# Antibody design along a strand of a Shinella DUF6894 protein

A cysteine lies in a strand at the center of this site, among hydrophobic residues ringed by arginines and acidic side chains. The target is a DUF6894 family protein from Shinella, possibly a single domain of it, and the binder is an antibody Fv. All structures and binding outcomes here are predictions, with no measurements behind them.

Target: MEHGTFARFAGPHRTQQAIEAPMTHYFFHIRSRSERIEDLEGGDFDTVNAAIAEARLAAREILADDLRKGQMDEARLFEIVDSGGRVVACLPFSDVLT

Starting binder: VH: EVQLVESGGGLVQPGGSLRLSCAASGFTLRNSYIHWVRQAPGKGLEWVAYIMGLIDDTSYADSVKGRFTISADTSKNTAYLQMNSLRAEDTAVYYCARLLIIIIGVHTEDYWGQGTLVTVSS VL: DIQMTQSPSSLSASVGDRVTITCRASQSIDDALAWYQQKPGKAPKLLIYSADTLESGVPSRFSGSGSGTDFTLTISSLQPEDFATYYCQQYYNYPLTFGQGTKVEIK

Here is the predicted structure of the unmutated complex.
Amino acid sequence: MEHGTFARFAGPHRTQQAIEAPMTHYFFHIRSRSERIEDLEGGDFDTVNAAIAEARLAAREILADDLRKGQMDEARLFEIVDSGGRVVACLPFSDVLT
Amino acid sequence: EVQLVESGGGLVQPGGSLRLSCAASGFTLRNSYIHWVRQAPGKGLEWVAYIMGLIDDTSYADSVKGRFTISADTSKNTAYLQMNSLRAEDTAVYYCARLLIIIIGVHTEDYWGQGTLVTVSS
Amino acid sequence: DIQMTQSPSSLSASVGDRVTITCRASQSIDDALAWYQQKPGKAPKLLIYSADTLESGVPSRFSGSGSGTDFTLTISSLQPEDFATYYCQQYYNYPLTFGQGTKVEIK
């Protein structure tokens, strides 16, 4: 029926789809000594490296906003967590200013 | 180059105390998860504790909880393991390590010190 | 806690042999599995992480496979410098736990 027809014609496209690999959902929690600010929404990324790159940009924006307010708090990090609760990466805010 | 150097091991009686040091060079210790892992003579590896100094995040194995305290001094780029109420089963070579379980930037290598021997014997 | 069970606990092999070591986790750890090599008097050396990814500088004769609960380290052609003790280690959650080790000895 129609399902078998679509599968038959998706061959090369499915090979290119495999290059895209299933997206993984990550959460970007902010941790400091005294608190943990949870990211309840998260985002979908192809790789953990892509998630780290997004976190790096976000950390820079947060620090820039802090600076406009006459503040700078580098004693924070992003804790990047997958949907299973596993911490897959940490990004100290101090490492994004180099 | 990255180096971790343990010191402070020695012979101590049961119930005694000892403080181990892990001096880091080639990276900023406070920005890393620093672990202690021990190995009893002729035995396997046992994770002991970690510290993430930037946020003072620590965790301990059940076998040492309440007796051992991990800390860091960022000005000396050094982590410490304070070991109290020592027991014969705490006899081991103690390694400090920066383990590859969290990716920071583009770096993915882990590093181990050469270890320091702690012997708890009456 | 996640228990890691290695098999065998020791083996004897000759240079050139294919060696296989297995590791089983007491629950799924996805691909959060590392393999270490340790020679007497030395700190452990990371060989493989994420179950199948070779650490920089590790010879290609080492390979890893598996996901979930069952994992394998393979040395395709054993060399004299490969006689050591090998440990698997899970980093899925704390406490971090190691297998009991597999000693690879010369036959």

Numbering is sequential along each chain and follows no antibody scheme. Each trial modifies the template, meaning the best design so far.

## The light chain rim and the central strand

Trial 1 makes light Y92Q, replacing a CDR-L3 tyrosine that packs against target R86. Our model suggests that the change enhances recognition, and it enters the template. The glutamine only grazes R86, but heavy L54 gains contact with target L77, while heavy I103 meets target A89 and forms a backbone hydrogen bond with C90. The benefit may come from better seating of the heavy chain.

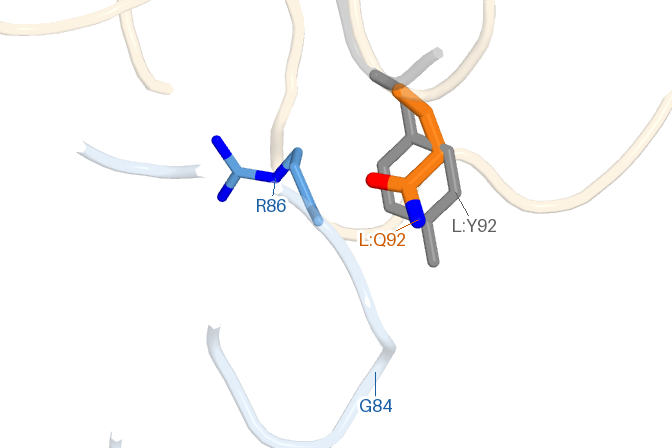
Light Y92Q beside target G84 and R86, with the old side chain gray, the new one orange and target residues blue. Only one of the repeated predictions is pictured each time, with dashes for its possible hydrogen bonds; the text follows the consensus of the predictions, so the two can differ.

Trial 2 combines heavy S32N, I102M and G105S. Heavy S32 has no steady contact; in CDR-H3, I102 rests on target A89 and C90, and G105 bonds to C90 backbone to backbone. The variant is predicted to perform better than the template, and all three changes carry forward. Heavy N32 remains unengaged, M102 spreads over target V87, V88 and C90, and S105 keeps the backbone bond while adding a hydrogen bond to target D95. Either CDR-H3 change could explain the gain.

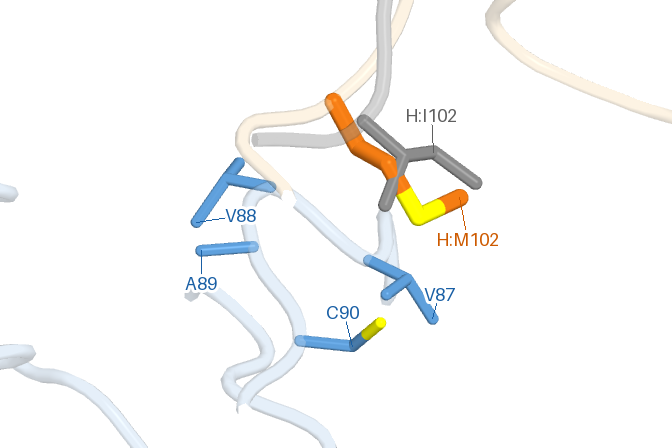
Heavy I102M with target V87, V88, A89 and C90.

Trial 3 pairs heavy M102G with I103R. The methionine covers target V87, V88 and C90, while the isoleucine packs against target I52 and A89 and pairs its backbone with V88 and C90. Predicted binding falls sharply. The glycine has no lasting contact and the arginine merely brushes target V87, although heavy I104 picks up a backbone bond to C90. Losing both hydrophobic side chains probably unsettles the strand pairing.

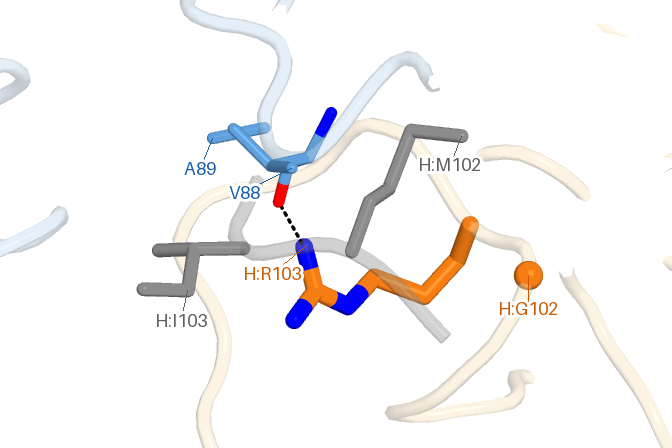
Heavy I103R and M102G near target V88 and A89, with the old binder overlaid on the new pose.

## CDR-H2 and the remainder of CDR-H3

Trial 4 tries heavy I55L and light D30R. The CDR-H2 isoleucine lies against target R31, S32 and L77, and the CDR-L1 aspartate has no steady partner. Modelled association is strongly disfavored relative to the template. No reliable pose emerges, so the contacts cannot assign a cause.

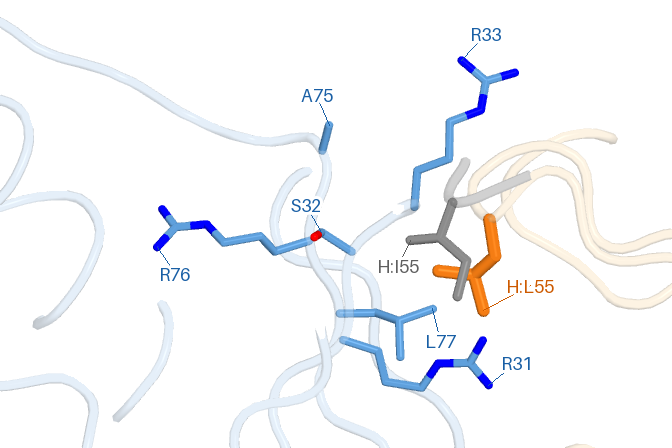
Heavy I55L with target R31, S32, R33 and L77.

Trial 5 makes heavy L100N at a CDR-H3 position with no persistent target contact. Our model suggests improved recognition, and the change is kept. The asparagine also stays clear of the target, leaving the gain unexplained by contacts.

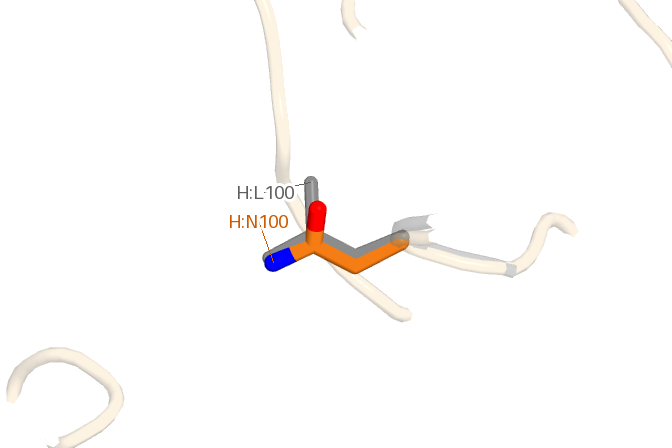
Heavy L100N, with no target residue close enough to draw.

Trial 6 combines heavy V106G and T108N in CDR-H3. The valine grazes target R56, and the threonine has no steady contact. The variant is expected to outperform the template and replaces it. Neither new residue engages the target, but heavy S105 now packs against target D95, while heavy Y33 eases off target C90. Glycine may let the loop settle differently, though the pair is not separated.

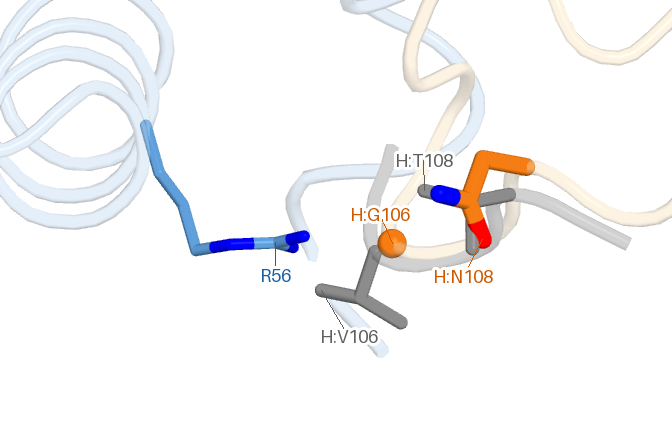
Heavy V106G and T108N with target R56.

Trial 7 makes heavy G53A, where the CDR-H2 backbone hydrogen-bonds to target R33. Predicted binding stays about level, and the template stands. Alanine only skims R33, which suggests that this bond is dispensable.

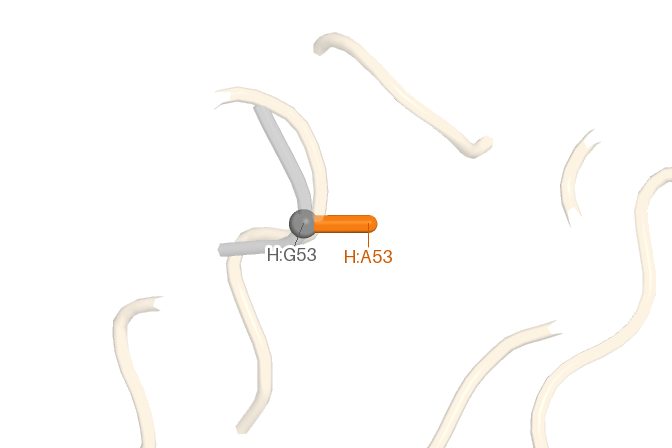
Heavy G53A, with no target residue near enough to show.

Trial 8 makes heavy L54S, replacing a leucine that packs against target A75, L77 and P92. Computed association is heavily disfavored. Serine makes only glancing contact with those residues and target S94. Heavy M52, I55 and M102 gain packing, but the hydrogen bonds from heavy N31 to target D95 and light Q92 to target R86 disappear, as does heavy S105's packing on D95. A small polar side chain probably cannot fill this hydrophobic patch, and the effect spreads across the interface.

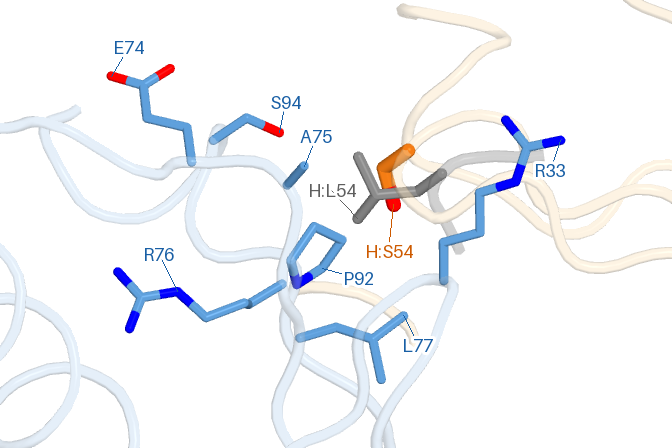
Heavy L54S with target A75, L77, P92 and S94.

## The charged borders and neighboring loops

Trial 9 pairs heavy D57Y with light D30Q. Heavy D57 forms a salt bridge with target R31, while light D30 sits near the like-charged target D82. Our model suggests greatly hindered recognition, and the template is unchanged. There is no dependable pose to inspect, but losing the bridge may outweigh any relief of repulsion.

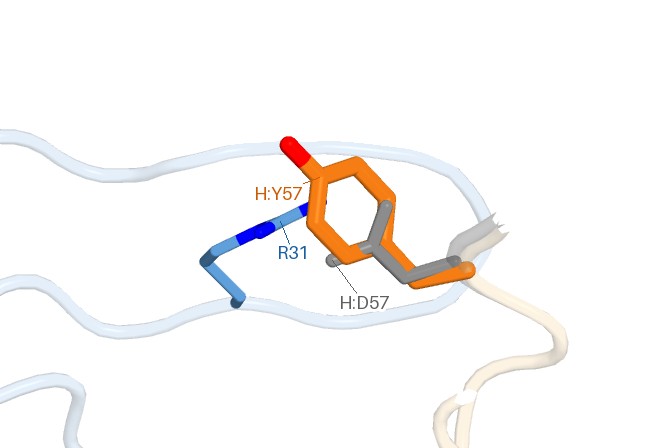
Heavy D57Y and target R31, with the variant overlaid on the template's pose.

Trial 10 combines heavy D56I, heavy I101R and light Y91N. The original residues respectively pack against target R33, graze V87 and pack against R86. The variant is predicted to perform far worse than the template. Its placement is uncertain; removing an acid and adding an arginine may suit this arginine-rich site poorly.

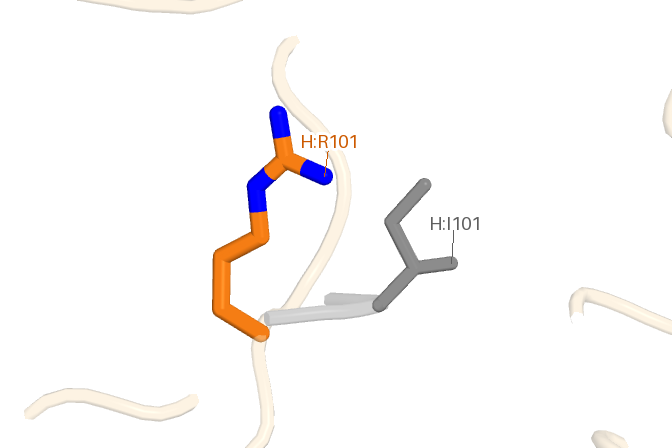
Heavy I101R overlaid on the template's pose, with no target residue close enough to draw.

Trial 11 tries heavy I55L, heavy S105A and light D30L. Heavy I55 contacts target R31, S32 and L77; S105 bonds to the target C90 backbone and both packs against and hydrogen-bonds to D95; light D30 lies near target D82. Predicted binding drops steeply. Heavy L55 keeps the same partners, A105 loses only the D95 hydrogen bond, and light L30 brushes target G84. Heavy M102 gains target C90, while heavy D56 leaves target R33. The missing hydroxyl is a plausible cause, though both poorly ranked I55L variants also remove light D30.

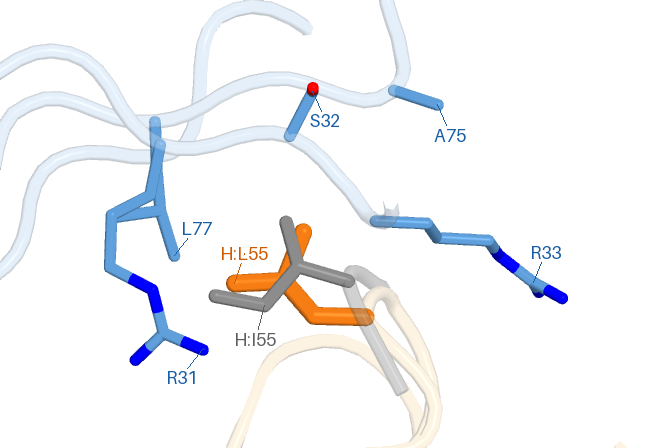
Heavy I55L with target R31, S32, R33 and L77.

Trial 12 combines heavy D57E, heavy S105D and light A32V. The original residues respectively bridge to target R31, engage C90 and D95, and pack against R86. Modelled association is much less favorable than the template's. Heavy E57 keeps its bridge, and D105 keeps its backbone bond and gains a bridge to target R56, but puts a negative charge beside target D95. Light V32 still touches target R86, yet light D31 and Q92 lose their polar links to it. Repulsion at D95 and crowding at R86 could each contribute.

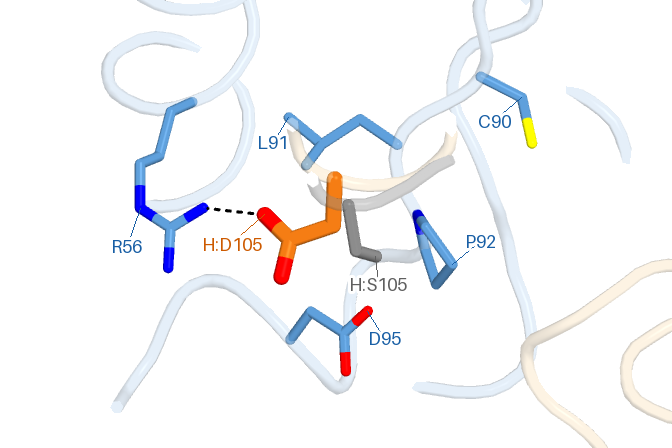
Heavy S105D with target R56, C90, L91, P92 and D95.

Trial 13 makes heavy G53R, D56Y and S105G. The first two positions contact target R33, and the serine engages target C90 and D95. Our model suggests much poorer recognition. The binder adopts a different pose, with heavy R53 bridging to target E41, Y56 against target I37 and G105 grazing target R60. These contacts apparently cannot replace the original arrangement.

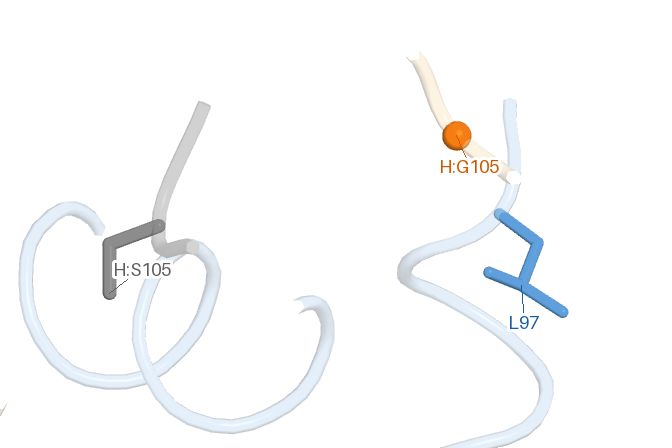
Heavy S105G near target L97, with the old binder overlaid on the new pose.

## Around the hydrophobic contacts

Trial 14 makes heavy H107N at a CDR-H3 position without steady target contact. The variant is predicted to perform on par with the template and is not adopted. Asparagine is equally unengaged, consistent with a position outside the interface.

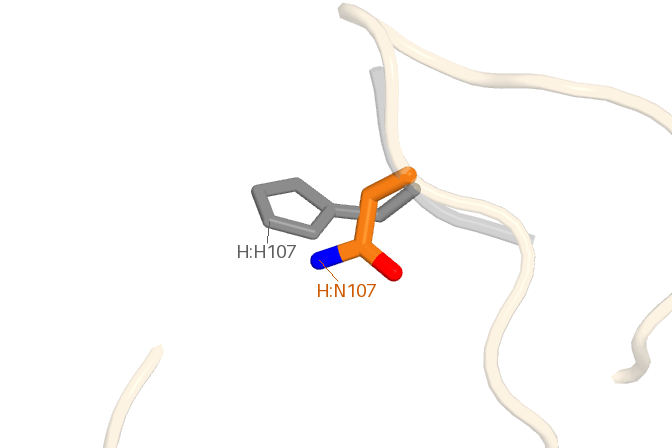
Heavy H107N, with no target residue within drawing range.

Trial 15 combines heavy L54F, heavy I103V and light A32P. Heavy L54 covers target A75, L77 and P92; I103 packs against target I52 and A89 and pairs with the strand; light A32 touches target R86. Expected binding declines sharply, and no trustworthy pose results. Phenylalanine may be too bulky, valine too short or proline too restrictive for its loop.

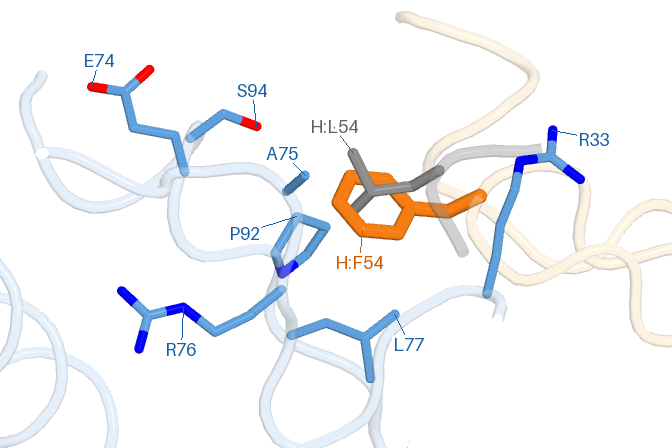
Heavy L54F with target A75, L77 and P92.

Trial 16 makes heavy I101V, shortening a side chain that only brushes target V87. Computed association is about equal to the template's, so isoleucine stays. Valine makes the same faint contact, suggesting that the extra carbon contributes little.

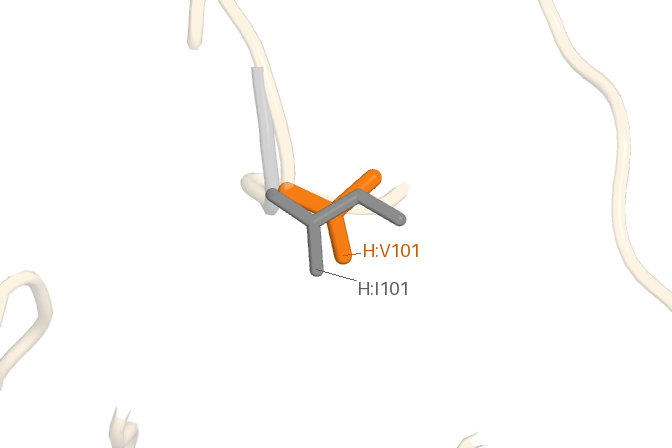
Heavy I101V, with no target residue near enough to show.

Trial 17 makes heavy Y33F, L54D and I103V. The CDR-H1 tyrosine grazes target R31, E79 and C90, the leucine covers target A75, L77 and P92, and the isoleucine lies along the strand against target I52 and A89. Our model suggests severely hindered recognition, with no pose that can be trusted. A charge on the hydrophobic patch is a likely liability, although the other changes may share the cost.

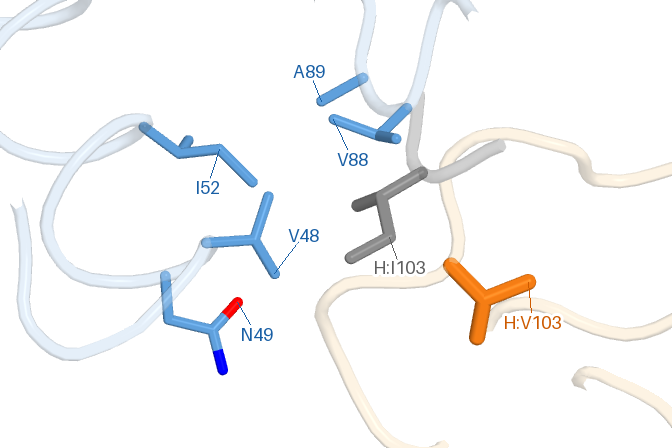
Heavy I103V near target I52, V88 and A89, with the variant overlaid on the template's pose.

## What the site favors

The best design is the template from trial 6, carrying light Y92Q and heavy S32N, L100N, I102M, G105S, V106G and T108N. Its predicted binding is far better than the start's, and its interface is modelled with confidence.

Final binder: VH: EVQLVESGGGLVQPGGSLRLSCAASGFTLRNNYIHWVRQAPGKGLEWVAYIMGLIDDTSYADSVKGRFTISADTSKNTAYLQMNSLRAEDTAVYYCARLNIMIISGHNEDYWGQGTLVTVSS VL: DIQMTQSPSSLSASVGDRVTITCRASQSIDDALAWYQQKPGKAPKLLIYSADTLESGVPSRFSGSGSGTDFTLTISSLQPEDFATYYCQQYQNYPLTFGQGTKVEIK

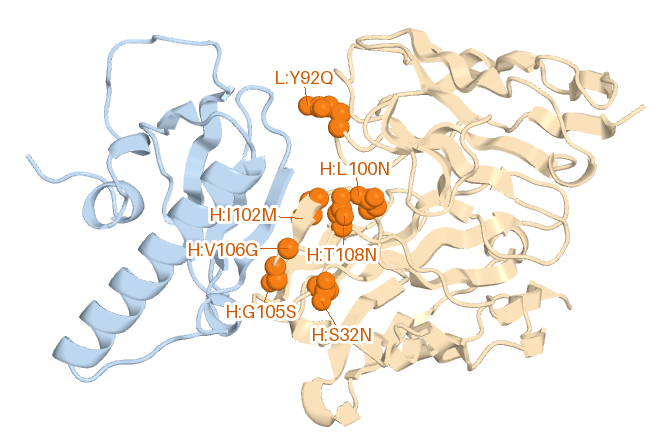
The final complex, with the target pale blue, the binder pale orange and side chains that differ from the start shown as orange spheres.

The predictions favor a CDR-H3 that pairs its backbone with target V88 and C90, with hydrophobic M102 and I103 covering the strand and a small, neutral hydrogen-bond donor at heavy 105 facing target D95. They also favor leucine at heavy 54 over target A75, L77 and P92, the position where a single change shows the clearest cost. Heavy I55 packs alongside it.

Around that core, the favored design holds target R31 with acidic heavy D57, meets target R33 with heavy D56, and hydrogen-bonds to target S94 and D95 through heavy N31. Light D31, A32, Y91 and Q92 surround target R86, supplying a salt bridge, packing and a hydrogen bond. Heavy 53, 101 and 107 tolerate the modest changes tried singly.

The predictions argue against a small polar residue at heavy 54. Less firmly, because the changes come in groups, they discourage stripping the hydrophobic side chains from heavy 102 and 103, placing an acid beside target D95, or removing the CDR-H2 acids. Light D30 remains near target D82, but no variant that replaces it improves predicted binding, and its replacement is never tested alone.